# Tuning a minibinder against a winged helix-turn-helix regulator

Target, a winged helix-turn-helix transcriptional regulator from the Bacteroidota/Chlorobiota group: MPVTKKQPIKKEECTQYMLPLRDALNVLSGKWKIIILLALSMKDYRFKELQGEIDGIAAKMLSKELKELEENELIKRTVYDTMPIAIVYSITPYGKSLENVIEELRKWGLKHRKRIIKPVGGVIF

Starting minibinder, 87 residues: SDVYEELAKSIREVAKEDGIEIDEETLRRMVGLKIILLFDGMKKLGRRKMKELAKTKEGREALRAEYPYMTEEQRKLFEEVEKEVLQ

Computed backbone of the complex, before any changes:
């Protein structure tokens, strides 16, 4: 039953309520993870290929980000038994599911830009 | 081979899984936007894909649809690429 006086929400309860949102934002936040996922949505890459496509990423940072993405099952690291051995990174079906979330954010962002920023128009003589 | 058709197919497949209908104008803009997004952190890939996309009329229309939202650097690059492809 509700009481006439509201009880304050405990810090621990508020934190647990927000954790799923914070988890999602951690994956979507930051400079590198979305960039890496976008690259891997275009094709599979070897480490050096991927590093060469991403402006200014150091190997140590790329390795760290790929490890985190793999731990979250958003990408897959595949070792091919070839000569020499080939290690290839690819986006997983679970990683592709984030494209839907990103697409909804893009749709909202496009509406927001149209609301705030007018398109360039007119004829230049 | 045809970058526009490859990207358009991928976008349609994602939309179908979500039960969303996409008209051709929206699809065109989404293709152009995907290429434009590459320039935020992957400029070499973005330039390469922009050149590939611009080889067809549909691809140029997709890039043109996003022209109002391009930065000045992106617009200059698109104009340069368009000249190279159309000459």
């Amino acid at each position: 039953m509700p009481v006439t006086k509201k009880q304050p929400i405990k810090k621990e309860e508020c934190t647990q309520y927000m954790l799923p949102l914070r988890d999602a934002l951690n994956v979507l936040s930051g400079k590198w993870k979305i960039i890496i996922l976008l690259a891997l949505s275009m094709k599979d890459y070897r480490f050096k290929e991927l590093q060469g496509e991403i402006d200014g990423i150091a190997a140590k940072m790329l390795s760290k980000e790929l490890k985190e993405l793999e731990e979250n099952e958003l990408i897959k690291r595949t070792v091919y038994d070839t000569m020499p051995i080939a290690i290839v990174y690819s986006i997983t079906p679970y990683g592709k599911s984030l494209e839907n979330v990103i697409e909804e954010l893009r749709k909202w962002g496009l509406k927001h830009r149209k609301r705030i920023i007018k398109p360039v128009g007119g004829v230049i003589f | 081979s045809d970058v526009y058709e490859e990207l358009a197919k991928s976008i349609r497949e994602v939309a179908k899984e979500d039960g969303i209908e996409i008209d051709e104008e929206t699809l065109r803009r989404m293709v152009g936007l995907k290429i434009i997004l590459l320039f935020d952190g992957m400029k070499k890939l973005g330039r390469r894909k922009m050149k590939e996309l611009a080889k067809t009329k549909e691809g140029r229309e997709a890039l043109r649809a996003e022209y109002p939202y391009m930065t000045e650097e992106q617009r200059k690059l698109f104009e340069e690429v368009e000249k190279e492809v159309l000459q």

The target site includes a hydrophobic helical patch (Ile34, Ile35, Leu38, Ala39, Met42), an acidic edge running from Gly52 to Asp55, and a largely polar helix face from Lys96 to Leu110. All structures and outcomes here are computed predictions, not measurements.

Each variant is made from, and compared with, the best design so far, which I call the parent sequence.

## Around the target's polar helix

Pro68Glu replaces a proline in binder helix 4 that has no lasting contact with the target. Honestly, the mutant looks like a step backward in the prediction, so proline stays. The model cannot place this variant confidently, and contacts don't explain the loss. Proline may matter to the binder's own shape.

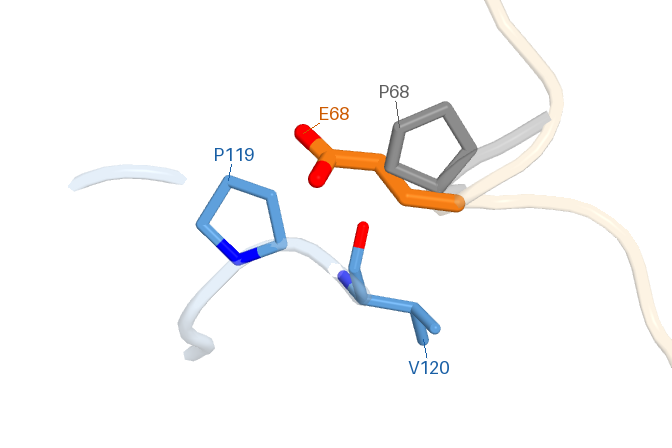
Pro68Glu laid onto the parent's pose near target Pro119 and Val120, with the old side chain gray, the new one orange and target residues blue. In every panel, a dashed line is a polar contact in that particular model; the text follows the consensus of the predictions, so the two can differ.

Leu33Phe changes a residue in binder helix 2 that rests against target Arg106. The predicted outcome is a more stable complex, and Phe33 joins the parent sequence. The ring still lies against Arg106, and binder Leu37 now meets target Leu38. An aromatic face probably suits arginine's flat, charged group better than leucine does.

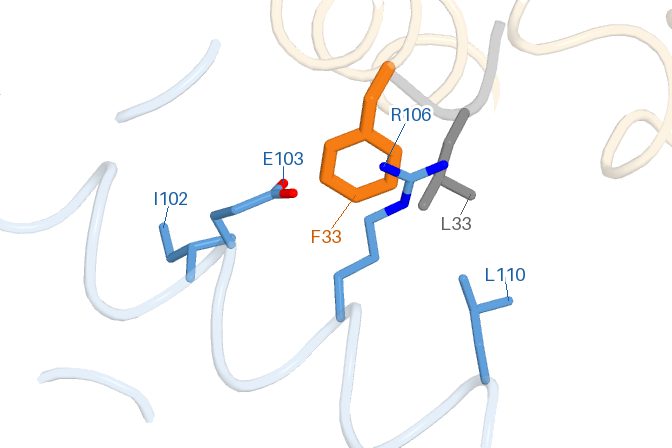
Leu33Phe with target Ile102, Glu103, Arg106 and Leu110.

Val14Thr and Thr26Gln come together. Val14, in binder helix 1, touches target Lys96 and Ser97, while Thr26, in helix 2, has no regular partner. Per the model, binding moves upward, and both replacements carry forward.

Thr14 keeps the Lys96 contact, Gln26 grazes target Glu103 and Lys107, and binder Arg29 no longer sits close to the like-charged target Arg106. A better polar match or reduced repulsion could be responsible, but neither replacement can be credited alone.

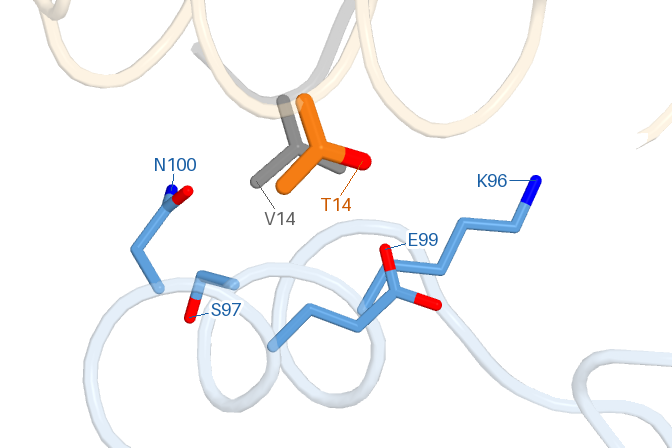
Val14Thr with target Lys96, Ser97, Glu99 and Asn100.

## The hydrophobic patch and the binder's loop

Met42Ala shortens a residue in the loop between binder helices 2 and 3. This methionine touches target Ile35, Leu38, Ala39, Glu53 and Ile54, and its backbone hydrogen-bonds to Asp55. The replacement leaves a stronger predicted binder and is kept.

Ala42 retains only target Ile35 and the Asp55 bond, while binder Leu45 gains target Ala39. The smaller side chain may let the loop and adjoining helix settle more comfortably. Touching more residues does not necessarily mean fitting better.

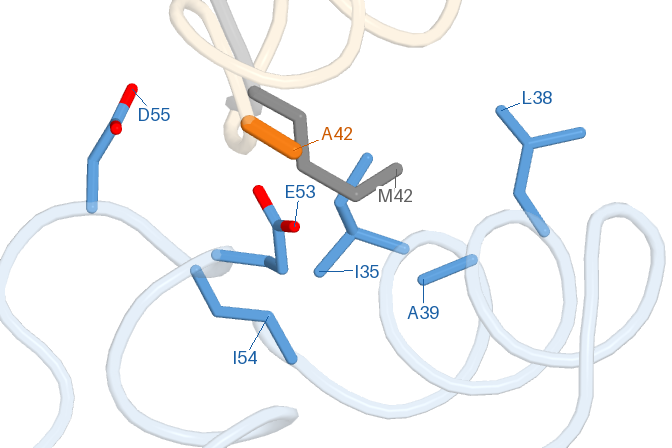
Binder Met42Ala with target Ile35, Leu38, Ala39, Glu53, Ile54 and Asp55.

Ile35Leu, in binder helix 2, alters a residue that only brushes target Met42. This one looks like a big step backward in the model and is dropped. Leucine brushes the same methionine, and binder Thr14 loses target Lys96. That hardly explains so large an effect, though the different branching may disturb packing within the binder.

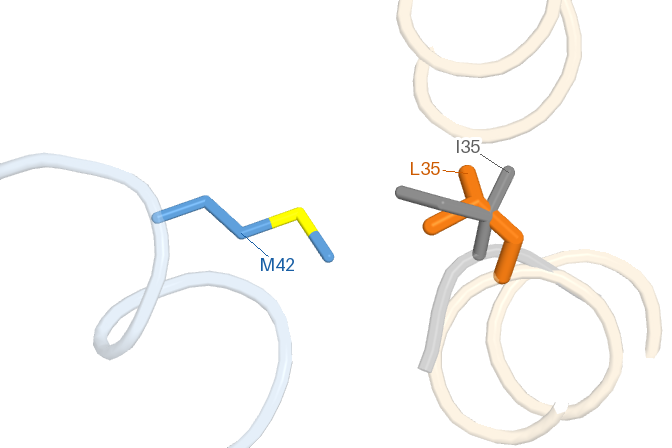
Binder Ile35Leu with target Met42.

Gly41Phe adds a ring to the binder's loop, where glycine makes a backbone-to-backbone hydrogen bond with target Asp55. The computed outcome is a greatly destabilized complex, so glycine stays. No reliable binding arrangement emerges. The loop may need a backbone shape that favors glycine, or there may be no room for a side chain.

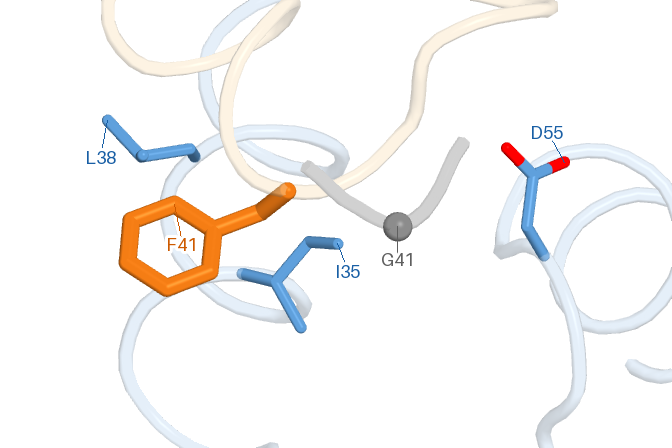
Gly41Phe with target Ile35, Leu38 and Asp55.

Lys43Tyr sits at the start of binder helix 3, where lysine leans on target Asp55 and hydrogen-bonds to it through the backbone. Predicted binding moves downward, and the parent sequence stands.

Tyrosine keeps the backbone bond but loses the packing, and binder Lys44 loses its hydrogen bond to the backbone of target Gly52. Binder Thr14 also shifts from target Lys96 to Ser97. A bulky neutral ring is probably a poorer neighbor for this acidic edge.

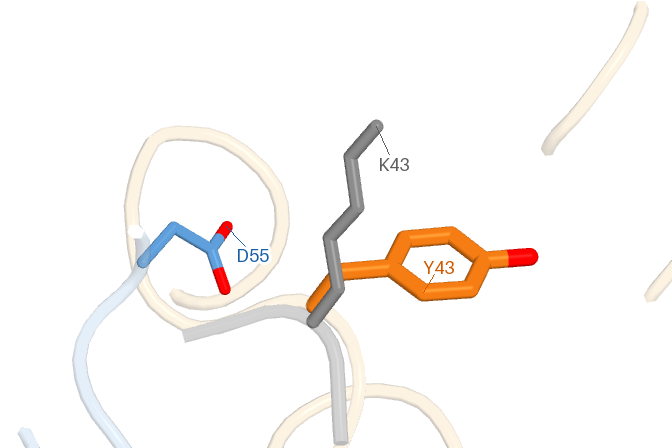
Lys43Tyr with target Asp55.

Leu37Phe enlarges a residue in binder helix 2 that contacts target Leu38. It leaves the binder weaker in the model, so leucine is retained. The ring reaches target Ile34 as well as Leu38, while binder Thr14 again trades target Lys96 for Ser97. The extra bulk may nudge the binder out of its preferred seating.

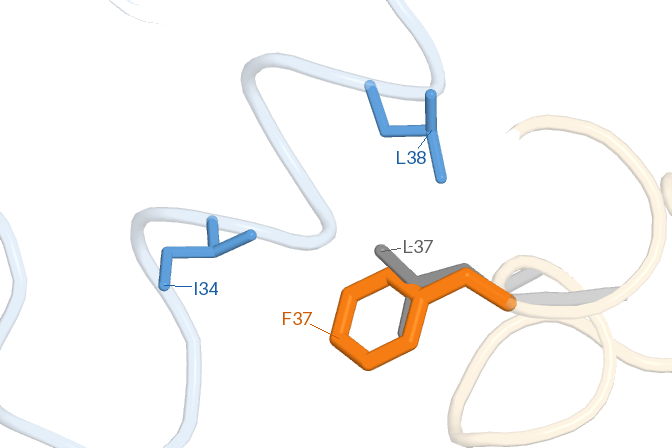
Leu37Phe with target Ile34 and Leu38.

Ala42Ser adds a hydroxyl to the binder's loop alanine, which touches target Ile35 and bonds to Asp55 through its backbone. Honestly, the mutant looks far worse in the prediction, and it is discarded. The model finds no convincing placement for it. A plausible reason is the cost of burying a polar group against Ile35.

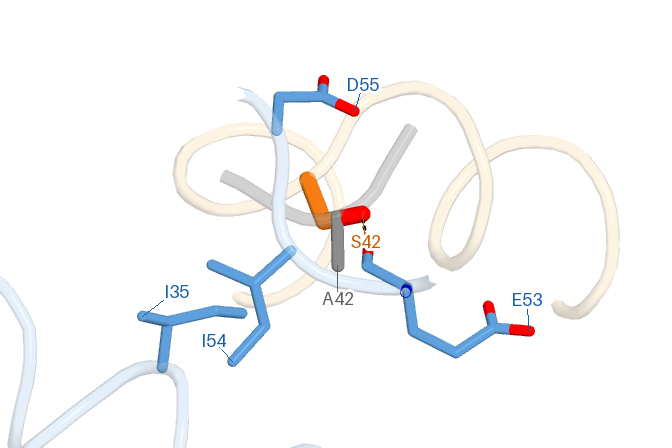
Ala42Ser with target Ile35, Glu53, Ile54 and Asp55.

Ala42Phe puts a large hydrophobic group at that same spot beside target Ile35 and Asp55. The predicted outcome is severe destabilization, so alanine remains. Again the bound arrangement is uncertain. Taken together, the variants suggest a tight, nonpolar space that suits alanine, accommodates flexible methionine at a cost, and rejects a hydroxyl or a rigid ring.

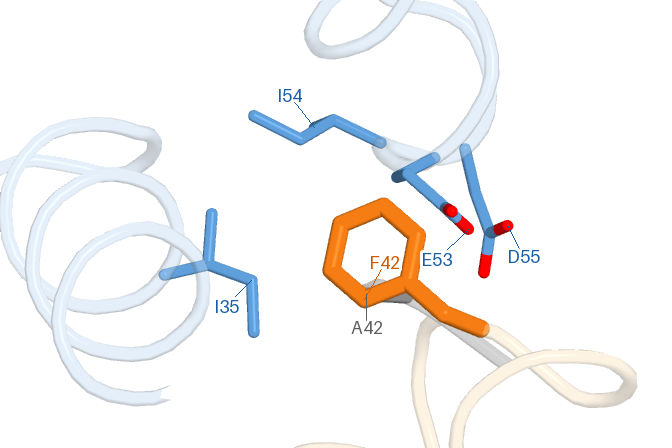
Ala42Phe laid onto the parent's pose, with target Ile35, Glu53, Ile54 and Asp55.

## Along the acidic edge

Lys43Thr replaces the binder lysine that lies against target Asp55 and bonds to it through the backbone. Per the model, binding moves neither clearly up nor down, and the parent sequence keeps lysine.

Threonine preserves the backbone bond and adds its own hydrogen bond to Asp55, but binder Ala42 loses its bond to that residue. Gain and loss may roughly cancel, and a positive charge seems optional here.

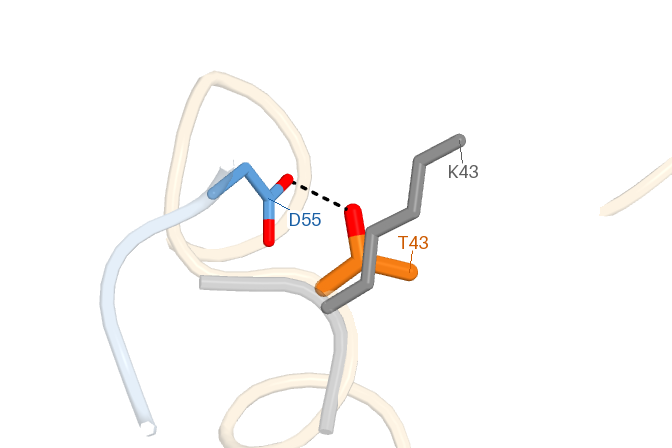
Lys43Thr with target Asp55.

Arg48Thr, in binder helix 3, replaces an arginine that forms a salt bridge with target Glu53. It leaves a weaker predicted binder and is not kept. Threonine makes no persistent target contact, and the bond from binder Lys44 to target Gly52 disappears. The likely problem is that threonine has neither the reach nor the charge to pair with Glu53.

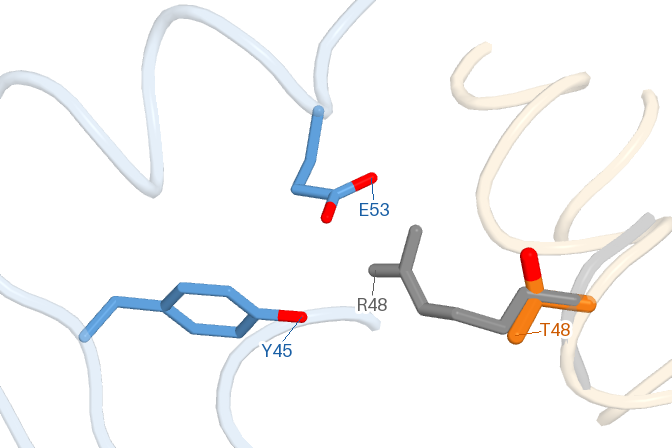
Arg48Thr with target Tyr45 and Glu53.

Gly41Ala adds a methyl group to the binder's loop glycine, whose backbone pairs with that of target Asp55. The mutant looks like a major step backward in the model, so glycine stays. As with phenylalanine, there is no trustworthy pose. Since even a methyl is too much, the loop probably depends on glycine's backbone freedom or on a very close approach to the target.

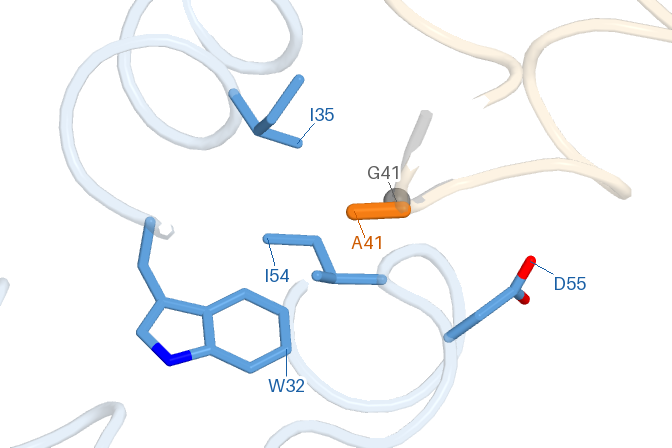
Gly41Ala with target Trp32, Ile35, Ile54 and Asp55.

Arg48Ile swaps the binder's salt-bridge partner for target Glu53 for a branched hydrophobic residue. The computed outcome is a much less stable complex, and arginine is retained.

Isoleucine finds no steady partner, and the hydrogen bonds from binder Ala42 to target Asp55 and from binder Lys44 to target Gly52 are lost. Both replacements at this position suggest that the salt bridge helps hold the neighboring stretch in place. The wider loss here may explain the larger penalty.

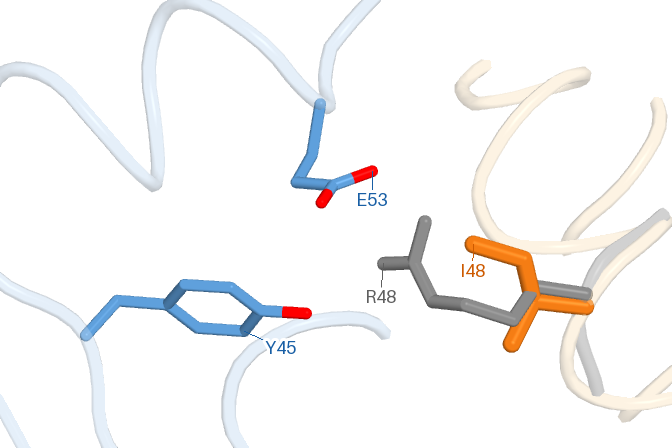
Arg48Ile with target Tyr45 and Glu53.

## From the hydrophobic patch to the polar helix

Lys34Thr changes a residue in binder helix 2 that lies across target Leu38 and Met42, hydrogen-bonds to Ser41 and forms a salt bridge with Glu99. Per the model, binding moves sharply downward, so lysine stays.

Threonine only skims target Leu38 and Met42 and makes neither polar interaction. Binder Ala42 also loses target Ile35, while binder Thr14 picks up target Ser97. Lysine probably fits because its long hydrocarbon stem covers the patch while its charged tip reaches the polar residues beyond.

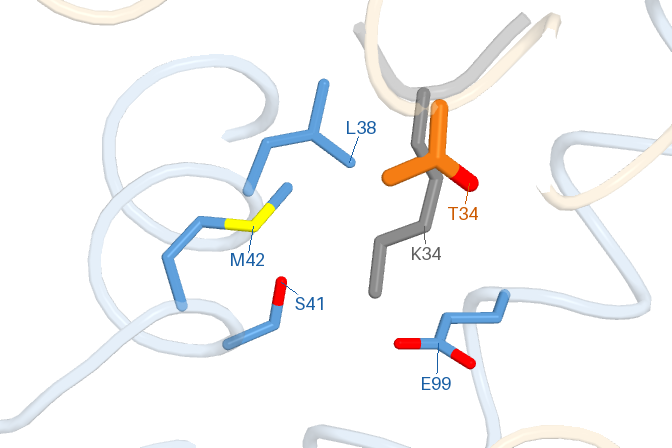
Lys34Thr with target Leu38, Ser41, Met42 and Glu99.

Gln26Leu and Glu66Gln come as a pair. Gln26, in binder helix 2, lightly touches target Glu103 and Lys107, and Glu66, in helix 4, just reaches target Arg106. The pair leaves the binder much weaker in the prediction, and neither is kept.

Leu26 grazes only Glu103, Gln66 has no lasting contact, and binder Thr14 loses target Lys96. Placing leucine by a charged surface or removing a negative charge near Arg106 could hurt. Such faint contacts don't explain the size of the drop, though, and the two effects cannot be separated.

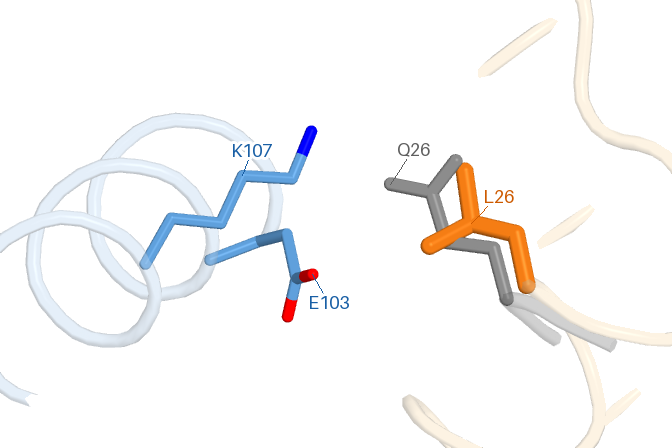
Gln26Leu with target Glu103 and Lys107.

## The whole interface

The best design carries Val14Thr, Thr26Gln, Leu33Phe and Met42Ala. It is predicted to be far better than the start, and its interface is modelled with confidence.

Final sequence: SDVYEELAKSIRETAKEDGIEIDEEQLRRMVGFKIILLFDGAKKLGRRKMKELAKTKEGREALRAEYPYMTEEQRKLFEEVEKEVLQ

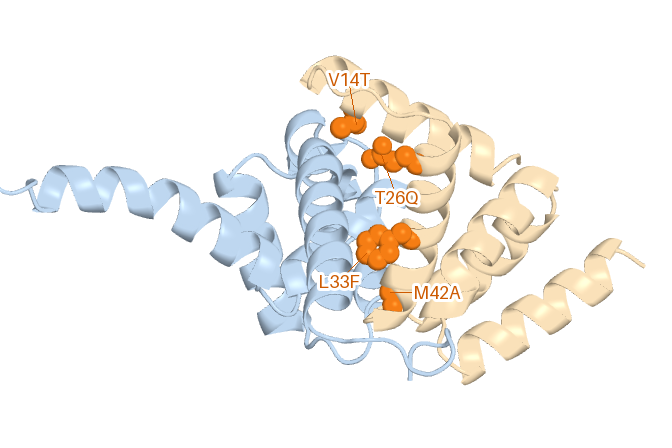
The whole final complex, with the target pale blue, the binder pale orange and side chains that differ from the start as orange spheres.

At the hydrophobic patch, the predictions favor a close fit over bulk. On the binder, that means a small nonpolar Ala42, leucine over phenylalanine at 37, and isoleucine over leucine at 35. They also favor the long, positive Lys34, which links the patch to target Ser41 and Glu99.

At the acidic edge, they favor binder Gly41 for backbone pairing with target Asp55, and binder Arg48 for reaching target Glu53. Binder position 43 accepts lysine or threonine. Along the polar helix, they favor an aromatic Phe33 against target Arg106 and the polar binder pair Thr14 and Gln26, whose benefit is seen only together.

The binder changes to avoid, according to the predictions, are a side chain at 41, a hydroxyl or ring at 42, an aromatic group at 37 or 43, short uncharged residues at 34 or 48, glutamate at 68, and Leu26 combined with Gln66.